# Designing a minibinder for a DsbA oxidoreductase

The target was a DsbA oxidoreductase from Streptomycetaceae.

Target sequence: MIDGSLPRLEFWCDLQCPDCRTALDDVRALRAQYGDALPVELRHFPLEKHKHAYAAAEAAEEAFDQGLGWPFVEALLARVEDLDARGQQVLLEVAREVGADVEEIDTALIDGRHMLTVDADQAEGKAIGVTGTPTYVIGGQLLDGGKNQEGLRERIVAVIEAARAS

Starting binder: VSRRDRPQIVTRSLYEATKRRFLERSTGMLREEAAGASEAEKRRLAAEHEESIERFNEAVAKNHIIVPDNQ

All structures and outcomes here are computed predictions, untested by experiment.

## The binder's first helix and N-terminal loop

Trial 1 changed the starting binder's tyrosine 15 to isoleucine and threonine 18 to tyrosine. Both had rested on target Leu116, and Thr18 also touched target Met115 and hydrogen-bonded to Asp119. The result was a large predicted loss. Ile15 only grazed Leu116, while Tyr18 bonded to the backbone of target Gly112 and Arg113 instead of Asp119. Poorer cover of Leu116 or the missing bond could have been responsible.

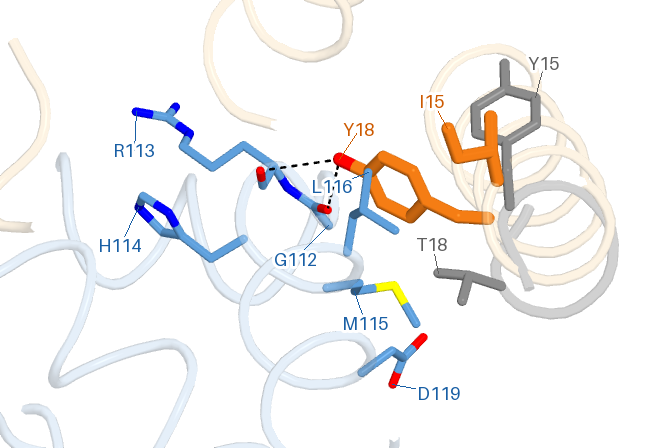
Tyrosine 15 to isoleucine and threonine 18 to tyrosine near target Met115, Leu116 and Asp119, with old side chains gray, new ones orange and target residues blue. Throughout, dashed lines are the polar contacts of just the one model drawn; a bond that most other predictions lack is treated as absent in the text.

Trial 2 mutated arginine 3 to leucine and alanine 59 to leucine. Arg3 had engaged the target through a salt bridge to Glu61, a hydrogen bond to the Leu42 backbone and packing on Phe64; Ala59 lay against target Arg113. A predicted loss followed. Leu3 touched Phe64 and target Glu41 but could not make arginine's polar bonds, a plausible cost. Leu59 still met Arg113.

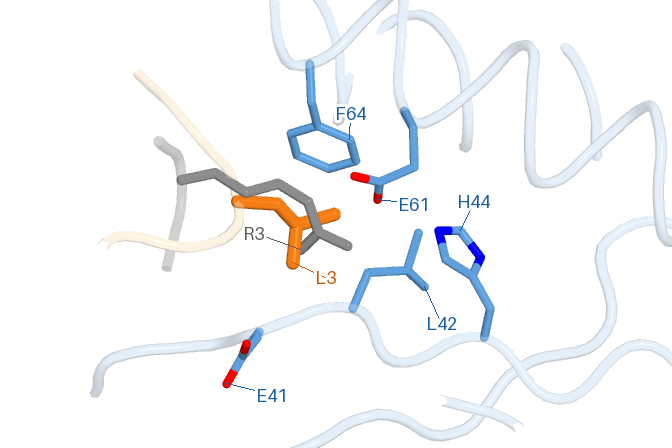
Arginine 3 to leucine beside target Leu42, Glu61 and Phe64.

Trial 3 combined arginine 6 to glutamate with lysine 19 to arginine. Arg6 had paired with target Glu10 and Glu41 while close to the like charges of target Arg8 and Arg43; Lys19 had no lasting target contact. The prediction held level. Glu6 paired with Arg8, and Arg19 stayed clear. This mixed patch apparently accepted either charge.

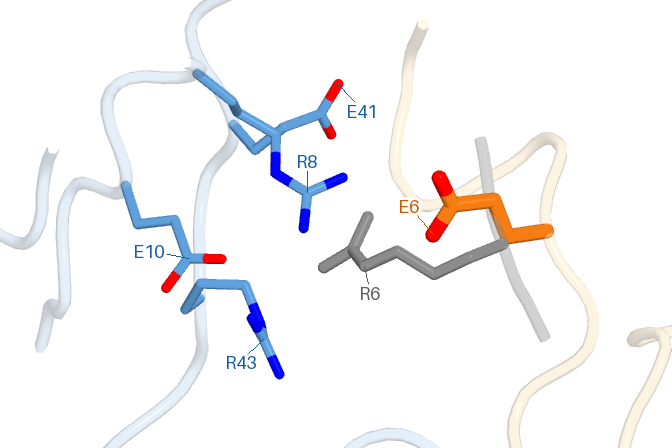
Arginine 6 to glutamate among target Arg8, Glu10, Glu41 and Arg43.

Trial 4 tried arginine 6 to glutamine at that patch, with phenylalanine 22 to methionine, replacing a ring that covered target Asp111, Gly112 and Met115. There was no clear predicted change. Gln6 only brushed target Arg8, suggesting that lost attraction and relieved repulsion roughly cancelled. Flexible Met22 still covered Gly112 and Met115.

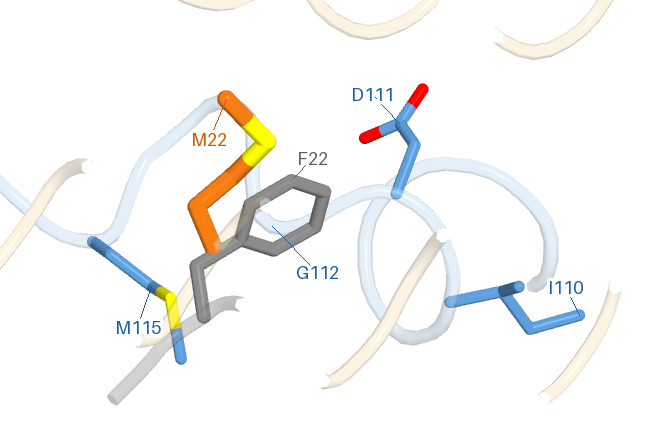
Phenylalanine 22 to methionine over target Asp111, Gly112 and Met115.

Trial 5 changed arginine 3 to serine and threonine 18 to leucine, replacing the partners of target Glu61 and Asp119, respectively. It produced a predicted loss. Ser3 touched only target Phe64, and Leu18 kept target Met115 and Leu116 but let go of Asp119. Both had given up polar bonds to acidic side chains, and either could have mattered. The starting design remained the current lead.

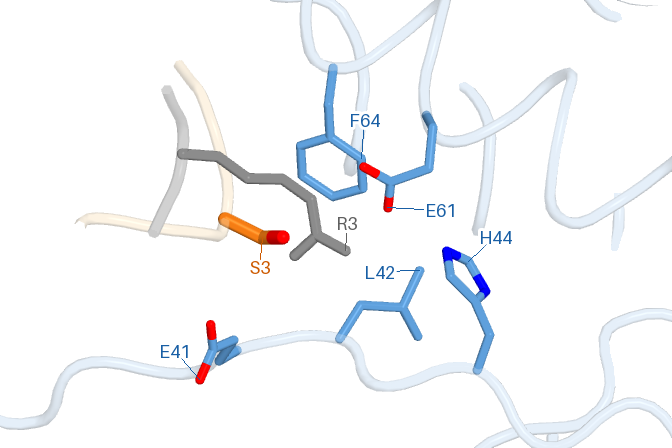
Arginine 3 to serine beside target Leu42, Glu61 and Phe64.

## Along the first helix

Trial 6 paired lysine 19 to arginine with leucine 30 to phenylalanine, at positions with no persistent target contact. This brought a predicted gain, and both mutations entered the current lead. Neither new residue engaged the target, although binder Arg21 acquired a hydrogen bond to target Tyr54. The contacts offered no clear explanation. Arg19 had also appeared in the level trial 3, which hinted at Phe30 without isolating it.

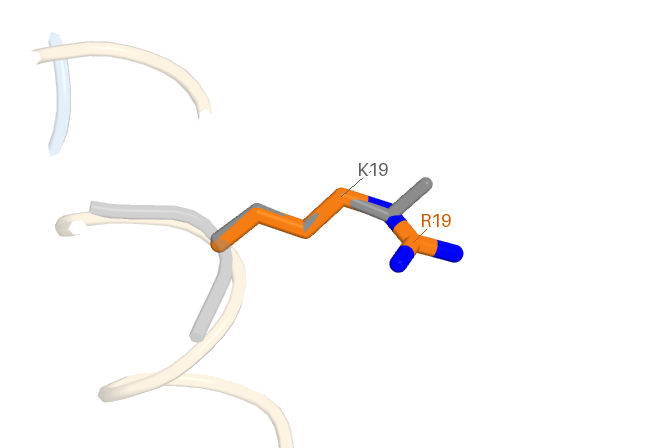
Lysine 19 to arginine, with no target residue close enough to draw.

Trial 7 mutated tyrosine 15 to phenylalanine and phenylalanine 22 to leucine. Tyr15 had lain on target Leu116, and Phe22 on target Asp111, Gly112 and Met115. The predicted loss was large. Both replacements kept those partners, so their contacts did not explain it, though binder Phe56 left Gly112. Tyrosine's hydroxyl may have mattered, or branched leucine may have fitted the shallow glycine surface less well than a ring or methionine.

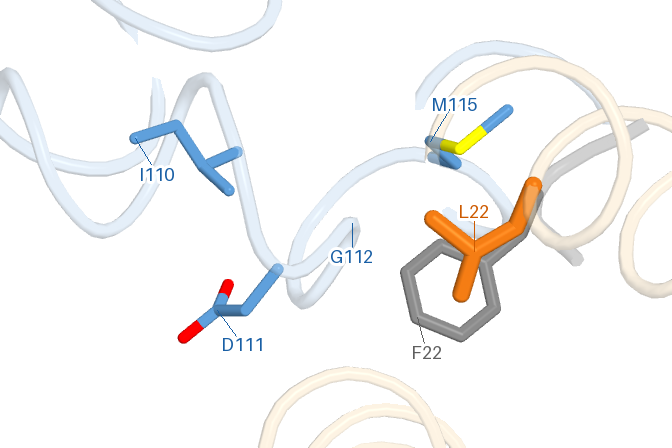
Phenylalanine 22 to leucine over target Asp111, Gly112 and Met115.

## The second helix and the rest of the binder

Trial 8 changed arginine 55 to alanine and alanine 59 to glycine. Arg55 had formed a salt bridge with target Asp111 near the like charge of target Arg113, which Ala59 touched. The pair gave a predicted loss. Ala55 still met Asp111 without the bridge, while Gly59 hardly reached Arg113. Reduced packing was a possible cause, as was glycine's tendency to loosen helices.

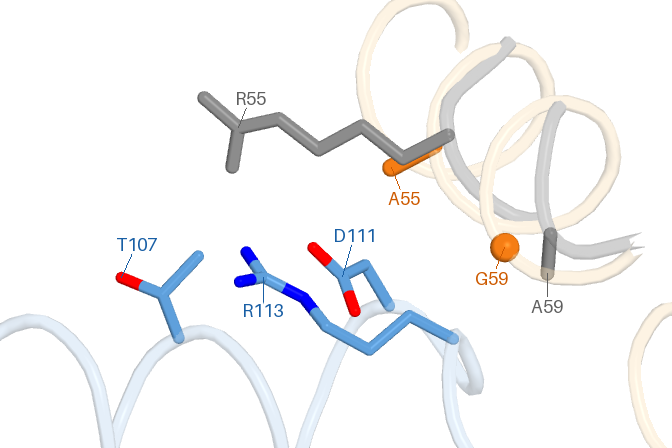
Arginine 55 to alanine and alanine 59 to glycine near target Asp111 and Arg113.

Trial 9 tested arginine 4 to leucine and phenylalanine 56 to leucine. In the current lead, Arg4 paired with target Glu41, Glu61 and Asp121, and Phe56 covered target Gly112 and Leu116. Again there was a predicted loss. Leu4 lay against Glu41 and target Arg43, while Leu56 only skimmed Gly112 and target Asp111. Removing a positive charge from an acidic cluster was a likely cost, though the mutations were not separated.

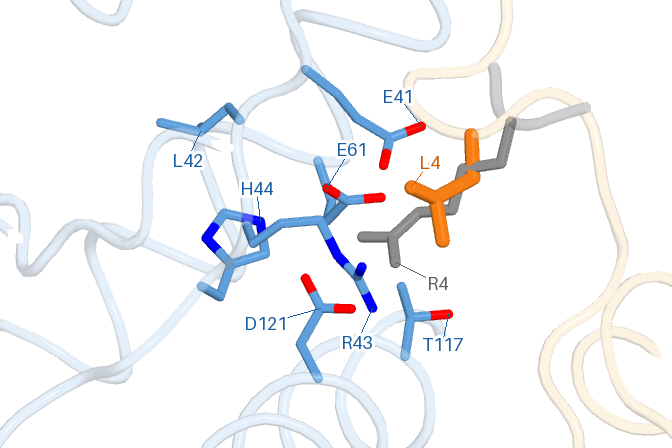
Arginine 4 to leucine near target Glu41, Arg43, Glu61 and Asp121.

Trial 10 made the mutations arginine 20 to glutamate and glutamate 50 to alanine, neither at a regular point of contact. The prediction scarcely moved. The new residues also stayed off the target, which probably explained why even a charge reversal was tolerated.

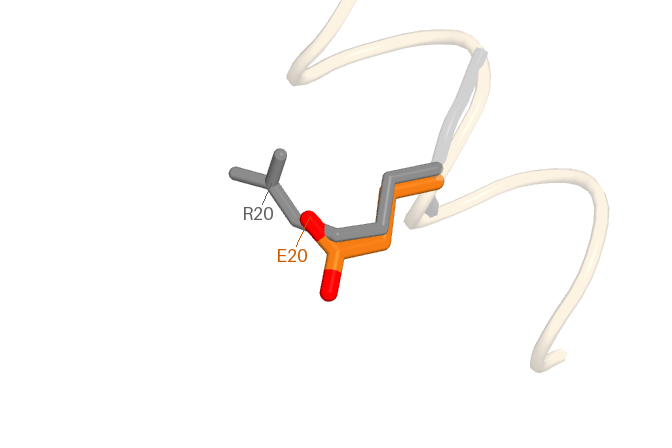
Arginine 20 to glutamate, with no target residue near enough to show.

Trial 11 changed serine 52 to leucine and arginine 55 to tyrosine, both originally against target Asp111. A predicted loss resulted. Leu52 reached target Ile110 as well, and Tyr55 touched Asp111 without a salt bridge. The bulky side chains may have crowded this target loop; added contact did not guarantee a better fit.

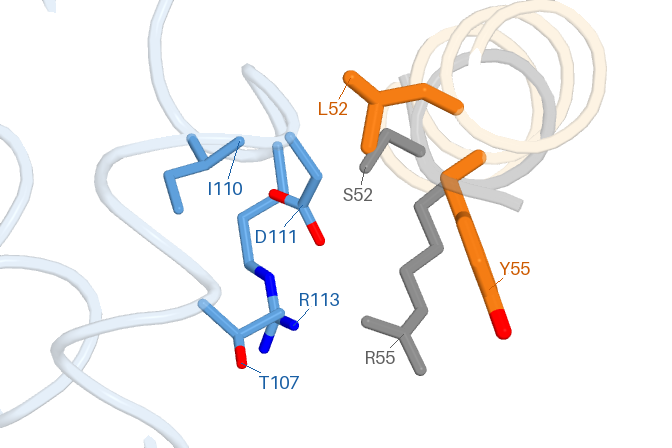
Serine 52 to leucine and arginine 55 to tyrosine near target Ile110, Asp111 and Arg113.

Trial 12 combined phenylalanine 22 to isoleucine with asparagine 63 to leucine. Phe22 had spanned target Asp111, Gly112 and Met115, and Asn63 had hydrogen-bonded to the target Arg113 backbone. This caused a large predicted loss. Ile22 kept Gly112 and Met115, as methionine had, while Leu63 merely brushed target Thr117. Branching at position 22 was again suspect, as was losing the bond at 63 with nothing to replace it.

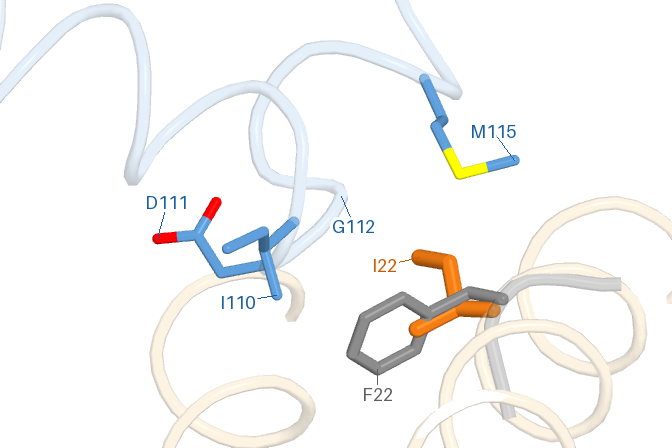
Phenylalanine 22 to isoleucine over target Asp111, Gly112 and Met115.

## The binder's loops and their neighbors

Trial 13 mutated aspartate 5 to phenylalanine and asparagine 63 to tyrosine, replacing a salt bridge to target Arg8 and the bond to the target Arg113 backbone. The design was predicted to do about as well as the current lead. Phe5 settled on target Arg8, Pro39 and Glu41, while Tyr63 hydrogen-bonded to target Asp65 and touched His114. The new contacts may have compensated for the old.

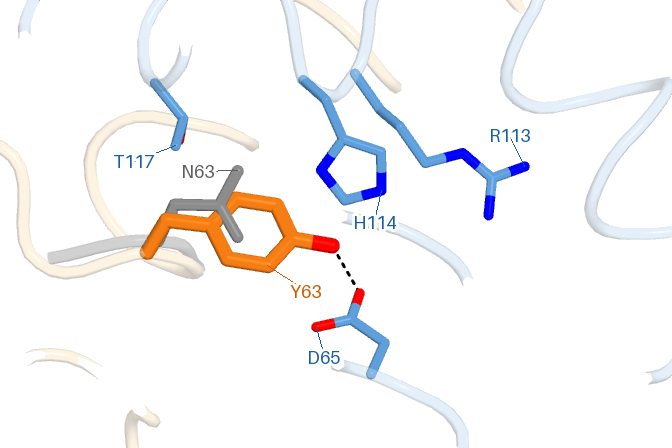
Asparagine 63 to tyrosine near target Asp65, Arg113 and His114.

Trial 14 changed arginine 6 to methionine and leucine 14 to isoleucine. Arg6 had been by target Arg8, Glu41 and Arg43, and Leu14 against target Asp119. The outcome was a predicted loss. Met6 disengaged, while Ile14 added target Ala123. Since position 6 had tolerated losing most of its contacts before, isoleucine's poorer helix-forming tendency was a plausible, unproven cause.

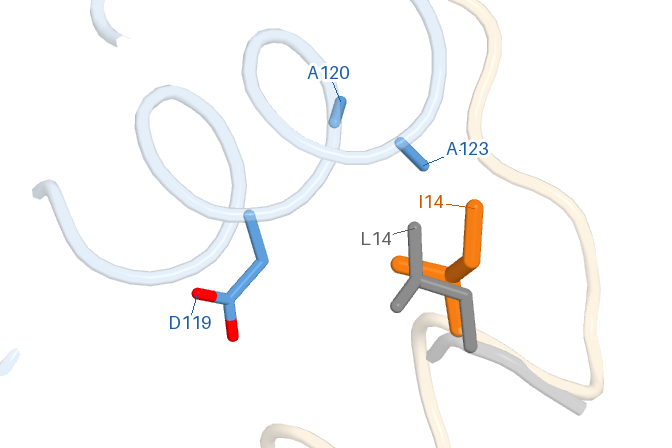
Leucine 14 to isoleucine beside target Asp119, Ala120 and Ala123.

Trial 15 tried aspartate 5 to asparagine and arginine 6 to histidine, altering the salt-bridge partners of target Arg8 and Glu41, respectively. Neither a gain nor a loss was predicted. Asn5 lost contact, while His6 hydrogen-bonded to Glu41. These exposed charge pairs appeared dispensable.

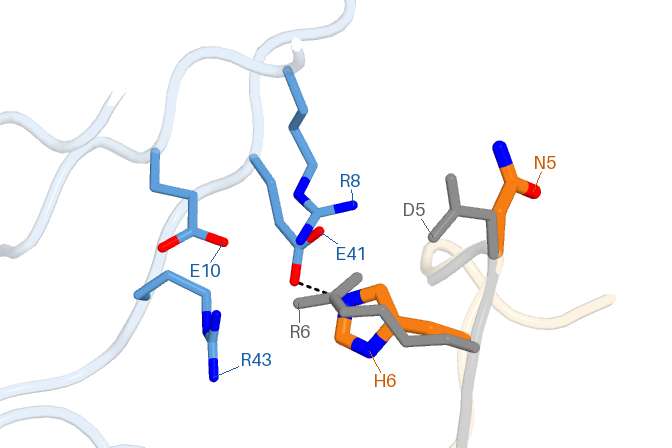
Aspartate 5 to asparagine and arginine 6 to histidine near target Arg8 and Glu41.

Trial 16 paired phenylalanine 56 to proline with isoleucine 65 to threonine. Both had touched target Leu116, and Phe56 also met target Gly112. The prediction stayed about even, surprisingly for proline in a helix. Pro56 kept Gly112 and Thr65 disengaged, but binder Val10 and Val60 moved onto Leu116, perhaps making up the difference.

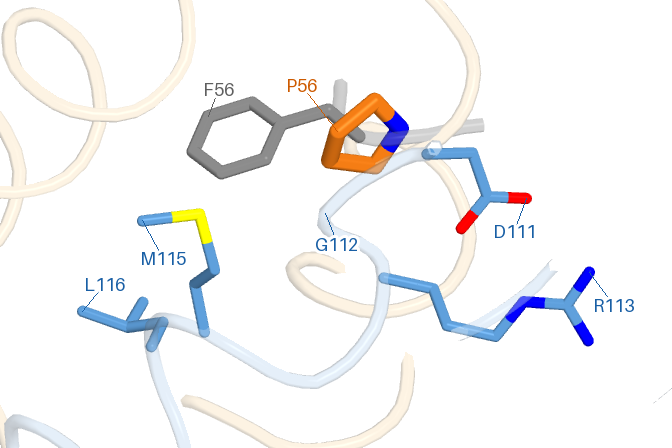
Phenylalanine 56 to proline near target Gly112 and Leu116.

## Around target Ile110 and Asp111

Trial 17 changed arginine 25 to tyrosine and arginine 55 to methionine. Arg25 had bonded to target Glu58 and the Leu109 backbone, and Arg55 to target Asp111. No real shift was predicted. Tyr25 lay on target Ile110 and Met55 on Asp111, so packing apparently could replace these salt bridges. Position 55 may have needed a long, flexible side chain more than a charge.

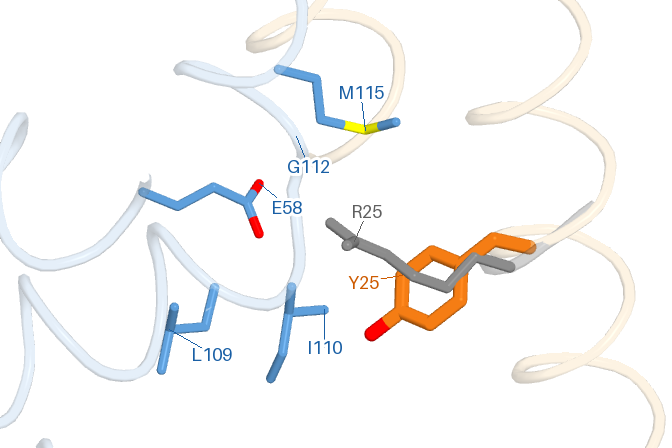
Arginine 25 to tyrosine near target Glu58, Leu109 and Ile110.

Trial 18 mutated methionine 29 to histidine and serine 52 to alanine, which had touched target Ile110 and Asp111, respectively. A predicted gain made this the current lead. Both kept their partners, and binder Phe30 now reached Ile110. Closer packing there or alanine's preference for helices might have helped, but neither mutation was tested alone.

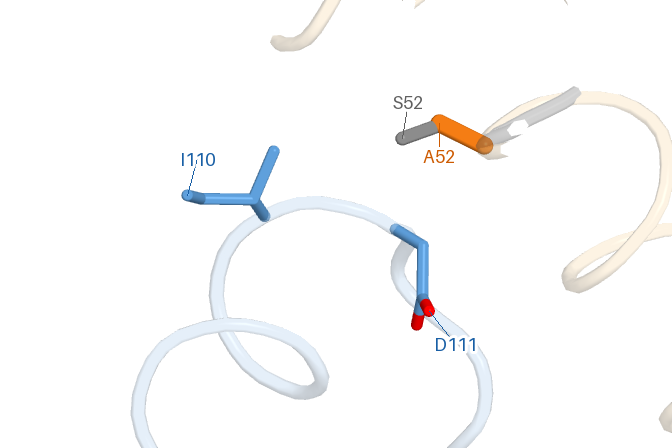
Serine 52 to alanine beside target Ile110 and Asp111.

## What the target wants from a binder

The best design came from trial 18 and carried Arg19, His29, Phe30 and Ala52. It was a predicted gain over the start, with a confidently modelled interface.

Final binder: VSRRDRPQIVTRSLYEATRRRFLERSTGHFREEAAGASEAEKRRLAAEHEEAIERFNEAVAKNHIIVPDNQ

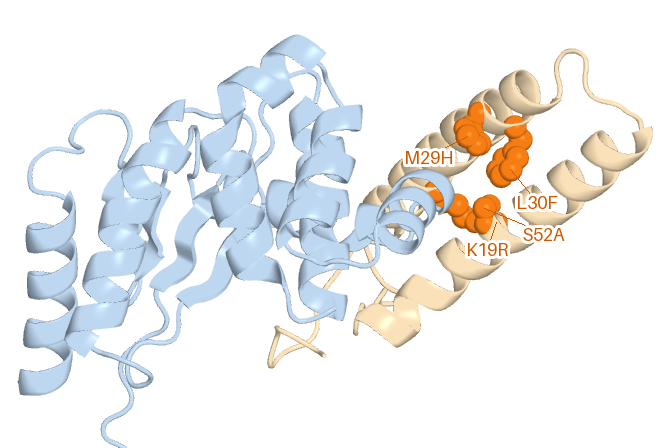
The whole final complex, with the target pale blue, the binder pale orange and side chains that differ from the start as orange spheres.

Because mutations came in pairs, preferences at single positions remain inferences. The predictions favor covering the target's Ile110 to Asp119 stretch with the binder's first helix: tyrosine at 15 on Leu116, threonine at 18 bonding to Asp119, and phenylalanine or methionine at 22 over Gly112 and Met115. Every large predicted loss involved changing position 15 or putting a branched aliphatic residue at 22.

They also favor binder arginines at 3 and 4 facing the target's acidic patch around Glu61, and His29 and Phe30 against target Ile110. On the second helix, they favor alanine at 52 and 59, a long flexible residue at 55, and a hydrogen-bonding side chain at 63. Binder positions 5, 6, 20 and 50 appear more forgiving. The predictions argue against crowding target Asp111, placing glycine in the second helix, and stripping the polar bonds from binder positions 3, 4 and 18.